# Shaping a minibinder against an eL8-family ribosomal protein

Our target was the ribosomal protein eL8/eL30/eS12/Gadd45 domain-containing protein from Bacillota.

Target sequence: MNRNWLNFLGLALSAGAVLTGEQLVVQAVQNKKVYLVIVAEDTGENTYKKVTDKCKFYNIPCIQKAQSDELGHALGKDFRKVVGITDPNFAKALVKKMDA

Starting minibinder: DIVTIKFKNKKGEEVEIIVEPIEEEIDEENNFYTAKFDIIAKKEGQEPETIDYETRQPIEYEKEVALLVEIGDEYYLFKIDKDGNAKLIYQEQ

Predicted structure:
Amino acid sequence: MNRNWLNFLGLALSAGAVLTGEQLVVQAVQNKKVYLVIVAEDTGENTYKKVTDKCKFYNIPCIQKAQSDELGHALGKDFRKVVGITDPNFAKALVKKMDA
Amino acid sequence: DIVTIKFKNKKGEEVEIIVEPIEEEIDEENNFYTAKFDIIAKKEGQEPETIDYETRQPIEYEKEVALLVEIGDEYYLFKIDKDGNAKLIYQEQ
Repeated sequence: MNRNWLNFLGLALSAGAVLTGEQLVVQAVQNKKVYLVIVAEDTGENTYKKVTDKCKFYNIPCIQKAQSDELGHALGKDFRKVVGITDPNFAKALVKKMDA
Repeated sequence: DIVTIKFKNKKGEEVEIIVEPIEEEIDEENNFYTAKFDIIAKKEGQEPETIDYETRQPIEYEKEVALLVEIGDEYYLFKIDKDGNAKLIYQEQ
């Protein structure tokens, strides 16, 4: 069920642990300042490849999950396609809840 | 300064968290605040857990530090301000 981890993503935002937007997240990946990247399932092929290639190069976990409107709603926005988690504790918790 | 937080969770169990600040660092280049804590967490009926805790936040949140702590397979979110006042913001179940 995607809803448990999406609610927790909203909690991470309230704690200041979330970056959104392809450019900002890719920059944070390059500086190794994110612990997890989430890419929406409806992200375009070019953006998906760019983000996942950067994550692989810098050894940052990257998970494709949820539609962009689901990510947006969790973050108080309409749509979000690329999300970065900047706190290691929230990143670990989100991965655990995604696998549960 | 050491911060102690004691409360009953939603299941009625006593929970105590002792938080000792160890160090902090401001990364102005990347606009992040990093802090390290020694945390001792105890839930009623369980042995205390010692946690070497590190958090990173955007600098604009440096007035309060958010700590997401797992105790007995349940997550708790605390916020601690610069005066050492602590609040429980979220608990699972």

Every structure was computed rather than measured, as was every verdict on whether a substitution strengthened, weakened or maintained binding.

## The central strands and the loop beside target Lys33

We began with lysine in place of Arg56 on binder strand 4 and methionine in place of Leu68 on strand 5. The modelled interface deteriorated. Lysine kept the hydrogen bond to target Tyr35 and avoided arginine's close approach to the positive target Lys33. Methionine, however, lost leucine's contact with target Asn89, which may have outweighed that relief.

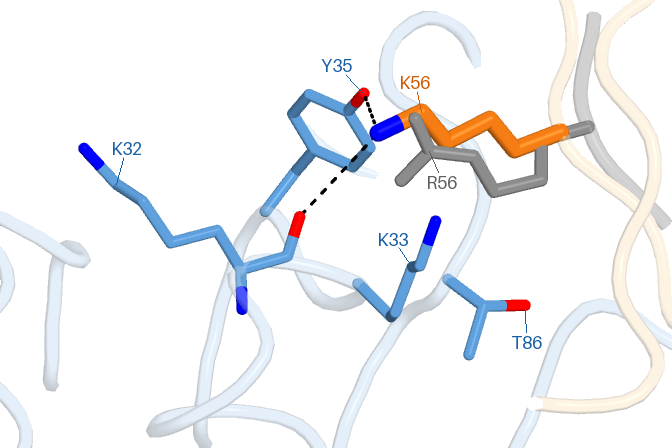
Lysine (orange) in place of Arg56 (gray), with target Lys33, Tyr35 and Thr86 in blue. Only one of the repeated predictions is pictured each time, with dashes for its possible hydrogen bonds; some don't hold up in repeat predictions, and the text doesn't count them.

With tyrosine in place of Asn30 in a loop and asparagine in place of Phe32 on strand 3, the interface held level. Tyrosine lay against target Asn31 and Lys33 without the old hydrogen bond, while Asn32 gave up most of phenylalanine's packing. Perhaps one ring compensated for the other. The starting design remained the parent, our best so far.

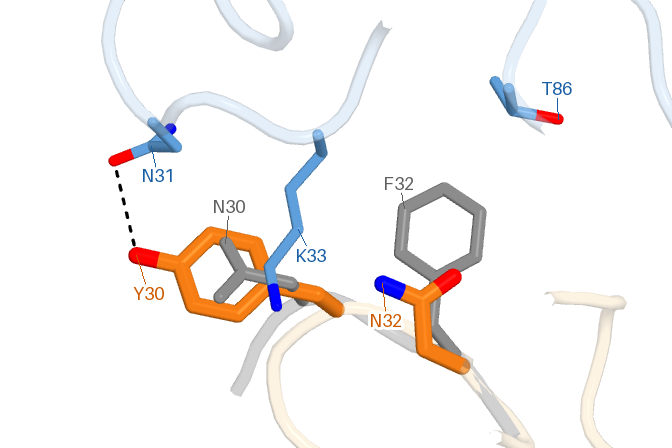
Tyrosine in place of Asn30 and asparagine in place of Phe32, near target Asn31, Lys33 and Thr86.

Next came arginine in place of Glu64 on strand 5 and tryptophan in place of Tyr90 on strand 7. The modelled interface improved, and this candidate became the parent. Neither residue at 64 made a steady contact here. Tryptophan met target Phe8 and Leu11, as tyrosine had, and may have covered these hydrophobic residues better, though we could not separate the two effects.

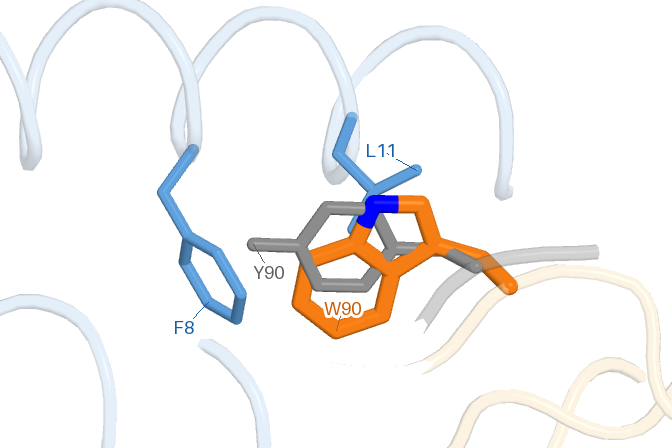
Tryptophan in place of Tyr90, beside target Phe8 and Leu11.

Arginine in place of Thr55 on strand 4, together with tyrosine in place of Leu68, made the interface deteriorate sharply. The binder could no longer be placed reliably. Threonine had hydrogen-bonded to target Asp87, and leucine had nestled against target Phe8, Asn89 and Phe90, so there may have been no room for larger residues.

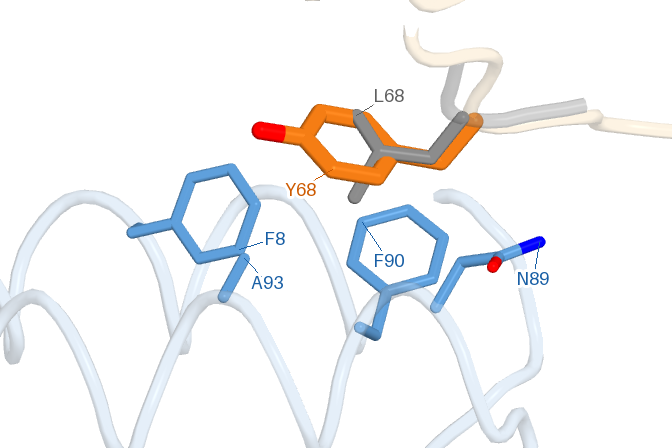
Tyrosine in place of Leu68, with target Phe8, Asn89 and Phe90.

What about glutamine in place of Arg56, with valine in place of Ile89 on strand 7? The modelled interface improved, and both were carried forward. Glutamine gave up the bond to target Tyr35 but hydrogen-bonded to the backbone of target Lys33 and Thr86, with a further backbone bond to target Asp87. It also removed a positive charge beside that lysine. Position 89 had no lasting contact either way, making glutamine the likelier contributor.

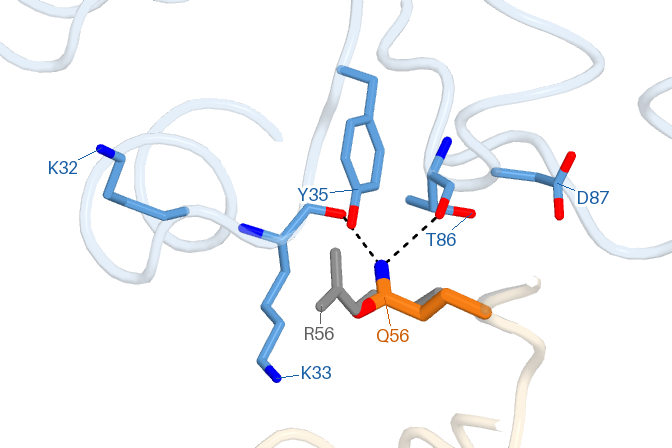
Glutamine in place of Arg56, among target Lys33, Tyr35, Thr86 and Asp87.

Serine in place of Thr55 and isoleucine in place of Leu68 left the interface essentially unchanged, and the parent stayed. Serine lost the hydrogen bond to target Asp87, while isoleucine kept all of leucine's partners. That suggested the bond was dispensable when the hydrophobic packing survived.

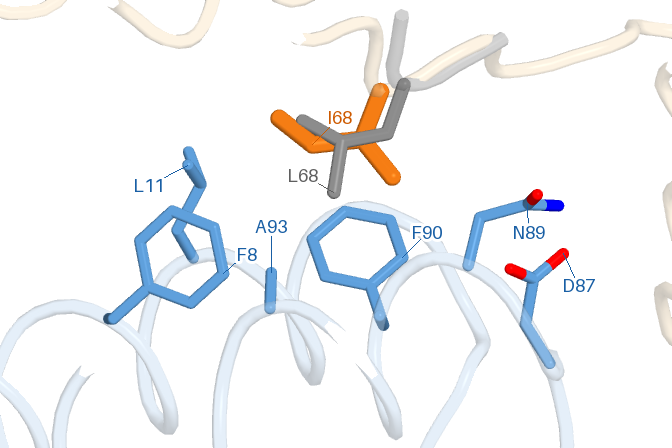
Isoleucine in place of Leu68, with target Phe8, Asn89 and Phe90.

On strand 4, leucine in place of Gln56 and threonine in place of Pro58 made little difference and were not kept. Leucine packed against target Lys33 and Thr86, and threonine hydrogen-bonded to target Gly16, where proline had only rested. These gains may have balanced the loss of glutamine's side-chain bonds and of the salt bridge from binder Asp27 to target Lys33.

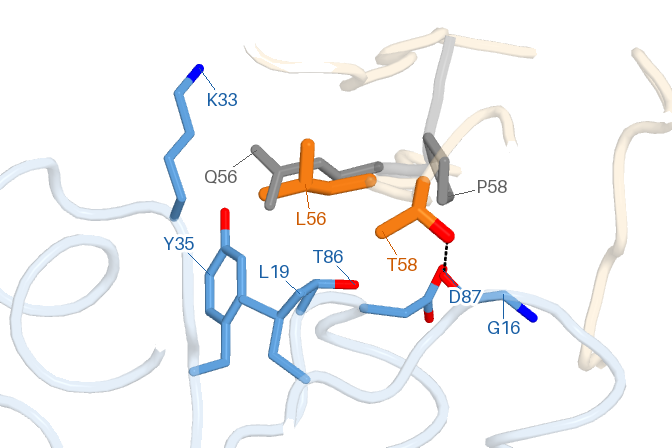
Leucine in place of Gln56 and threonine in place of Pro58, near target Gly16, Lys33 and Thr86.

Then we had isoleucine in place of Thr55 and serine in place of Leu68. The modelled interface deteriorated severely, leaving no dependable arrangement to inspect. Isoleucine lacked the hydroxyl for target Asp87, and a small, polar serine was presumably a poor cover for target Phe8 and Phe90.

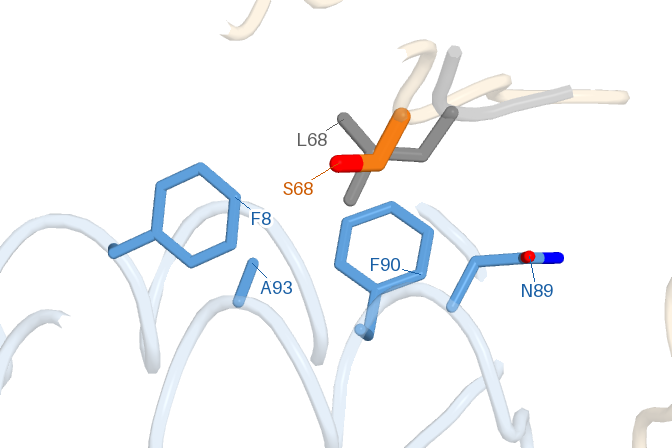
Serine in place of Leu68, with target Phe8, Asn89 and Phe90.

## The binder's loops and strand 4

Two loop substitutions, tyrosine in place of Asn30 and tryptophan in place of Glu92, brought a large deterioration. Tyrosine preserved asparagine's contacts. Tryptophan lay against target Phe8 and Lys97 but gave up the salt bridge to that lysine. Since Tyr30 had been tolerated in another pairing, the missing charge pair was the stronger suspect.

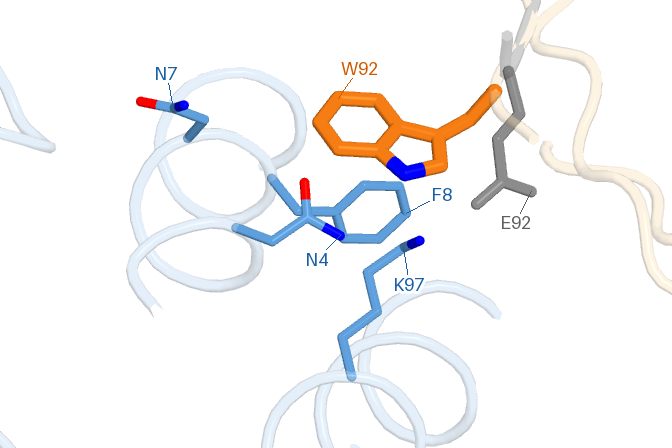
Tryptophan in place of Glu92, near target Phe8 and Lys97.

When tyrosine in place of Asn30 was paired with leucine in place of Gln56, the interface deteriorated. Both packed against target Lys33, but position 30 lost its hydrogen bond to target Asn31, and position 56 its bonds to target Lys33, Thr86 and Asp87. Packing apparently could not replace those polar links.

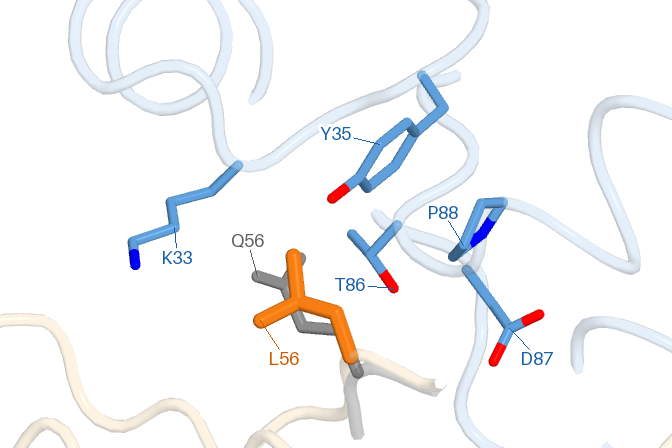
Leucine in place of Gln56, among target Lys33, Tyr35, Thr86 and Asp87.

The next candidate carried phenylalanine in place of Glu54 on strand 4 and alanine in place of Glu92, and its modelled interface deteriorated. Phenylalanine kept the backbone hydrogen bond to target Asn89 and added packing against target Tyr35 and Pro88. Alanine made no steady contact, again pointing to the lost salt bridge with target Lys97.

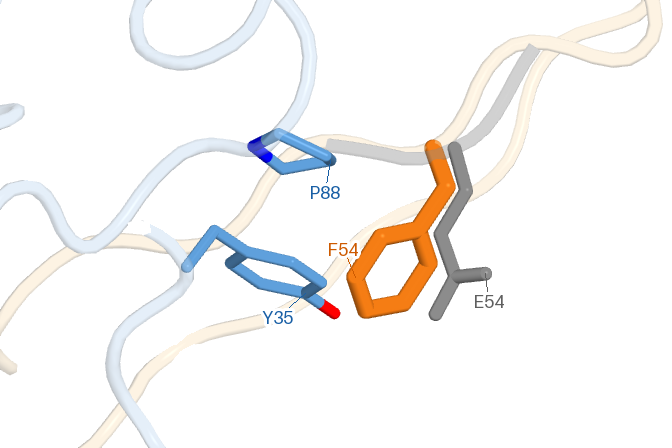
Phenylalanine in place of Glu54, beside target Tyr35 and Pro88.

With valine in place of Glu54 and phenylalanine in place of Lys79 on strand 6, the interface improved, giving us a new parent. Valine kept the same backbone bond to target Asn89. Lysine had only grazed target Ser14, and phenylalanine found no regular partner. The contacts did not explain the gain, although valine's preference for strands may have helped.

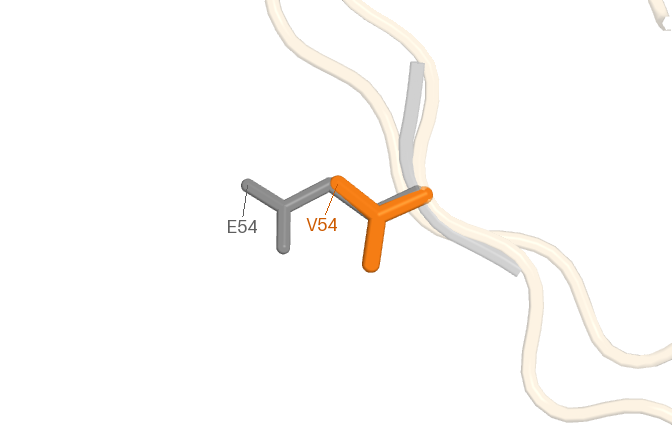
Valine in place of Glu54, with no target residue close enough to draw.

Threonine in place of Asn30 and glycine in place of Ala86 on strand 7 neither helped nor hurt noticeably, so the parent stood. Threonine still touched target Asn31 and Lys33 but lost the hydrogen bond, which evidently was not essential here. Position 86 had no stable contact before or after.

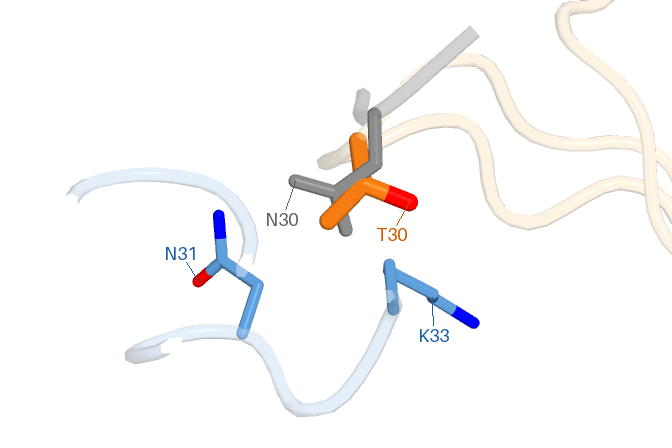
Threonine in place of Asn30, beside target Asn31 and Lys33.

## Around target Asn89, Ala15 and Gly16

Tryptophan in place of Tyr53 on strand 4 came with valine in place of Ala66 on strand 5. The modelled interface deteriorated greatly. Tyrosine had both packed against target Asn89 and hydrogen-bonded to it, whereas tryptophan scarcely reached it. Valine merely brushed target Ala15, Asp87 and Phe90. Losing tyrosine's hold was a plausible cause, though added bulk at 66 could have contributed.

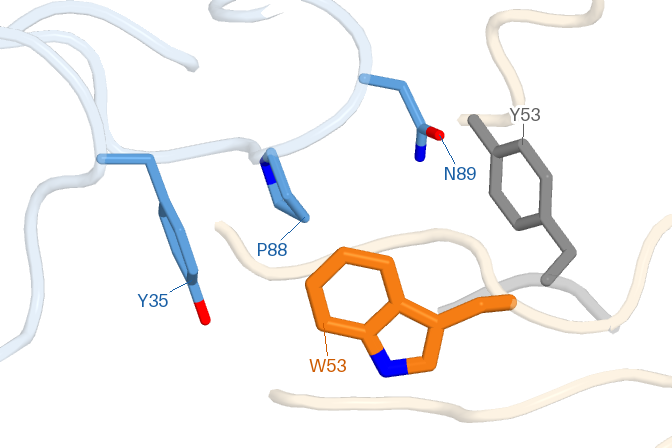
Tryptophan in place of Tyr53, near target Tyr35, Pro88 and Asn89.

With histidine in place of Tyr61 in a loop and lysine in place of Asn85 on strand 7, the interface stayed much as it was, and neither was kept. The smaller ring loosened the contact with target Gly16, seemingly at little cost, and position 85 remained unengaged.

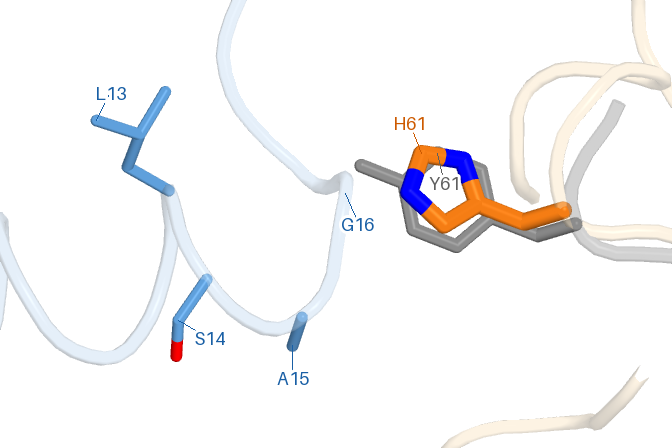
Histidine in place of Tyr61, near target Ala15 and Gly16.

And histidine in place of Gln56, with glutamate in place of Ala66? Here the interface deteriorated. Histidine exchanged glutamine's bonding pattern for bonds to target Tyr35 and Thr86, and glutamate settled against target Ala15. But binder Tyr53 and Val54 both lost their hydrogen bonds to target Asn89, suggesting that local gains had disturbed the rest of strand 4.

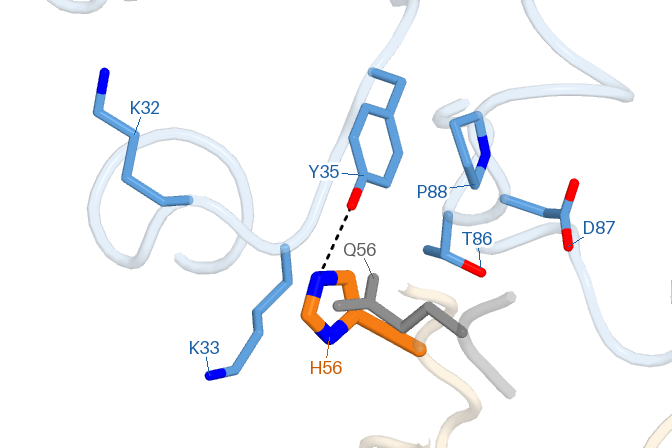
Histidine in place of Gln56, among target Lys33, Tyr35 and Thr86.

Methionine in place of Gln56 and isoleucine in place of Arg64 produced a steep deterioration. Methionine leaned on target Lys33 and Tyr35 without glutamine's hydrogen bonds. In this parent, Arg64 hydrogen-bonded to the backbone of target Ala15, which isoleucine's side chain could not do. Either polar loss may have mattered.

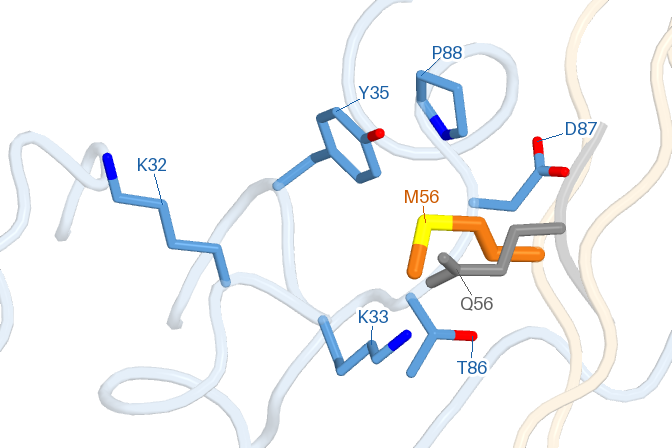
Methionine in place of Gln56, among target Lys33, Tyr35 and Thr86.

With asparagine in place of Asp27 on strand 2 and lysine in place of Leu68, the modelled interface deteriorated drastically. No trustworthy placement emerged, so we could only infer why. Asparagine removed the charge that had paired with target Lys33, and lysine would have put a charge against target Phe8 and Phe90.

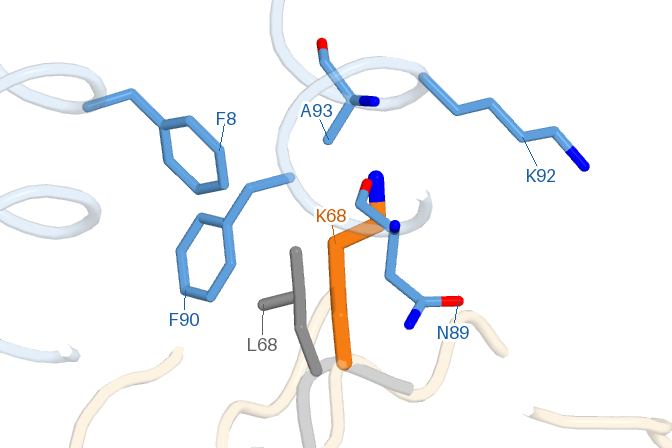
Lysine in place of Leu68, laid onto the earlier design's pose, with target Phe8, Asn89 and Phe90.

On strand 5, glutamate in place of Arg64 and proline in place of Ala66 made the interface deteriorate. Glutamate lost arginine's bond to the backbone of target Ala15. Proline only skimmed that residue, as alanine had, but may have strained the strand.

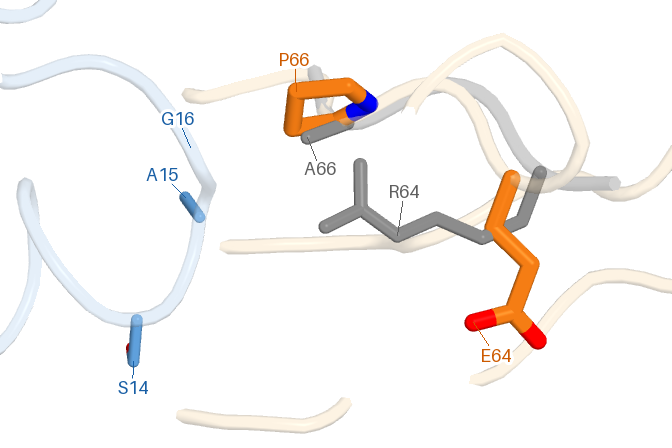
Glutamate in place of Arg64 and proline in place of Ala66, near target Ser14, Ala15 and Gly16.

## The interface as a whole

The best design combined Val54, Gln56, Arg64, Phe79, Val89 and Trp90. Its interface was confidently modelled and greatly improved over the start.

Final sequence: DIVTIKFKNKKGEEVEIIVEPIEEEIDEENNFYTAKFDIIAKKEGQEPETIDYVTQQPIEYEKRVALLVEIGDEYYLFFIDKDGNAKLVWQEQ

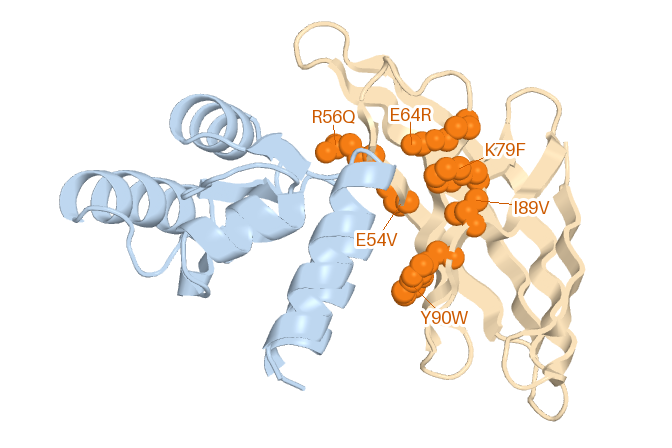
The final complex, with the target pale blue, the binder pale orange and the substituted side chains as orange spheres.

So what did this target want? Substitutions came in pairs, so each position's role remained an inference. The predictions favored hydrophobic cover for target Phe8, Leu11 and Phe90: leucine or isoleucine at binder position 68 and tryptophan at 90, alongside the unvaried Leu77.

Around that patch, they favored polar partners. Binder Tyr53 and the backbone at 54 held target Asn89, while the binder's neutral Gln56 and its Arg64 hydrogen-bonded to the target's backbone. Acidic binder residues at 27, 70 and 92 paired with target Lys33, Lys96 and Lys97, with the strongest evidence for Glu92. Binder positions 30 and 61 appeared more forgiving.

The predictions argued against aromatic, polar or charged residues at 68, against removing the charge at 92, and against replacing Tyr53 or the small Ala66. Above all, they gave no reward for trading a hydrogen bond or salt bridge for extra packing.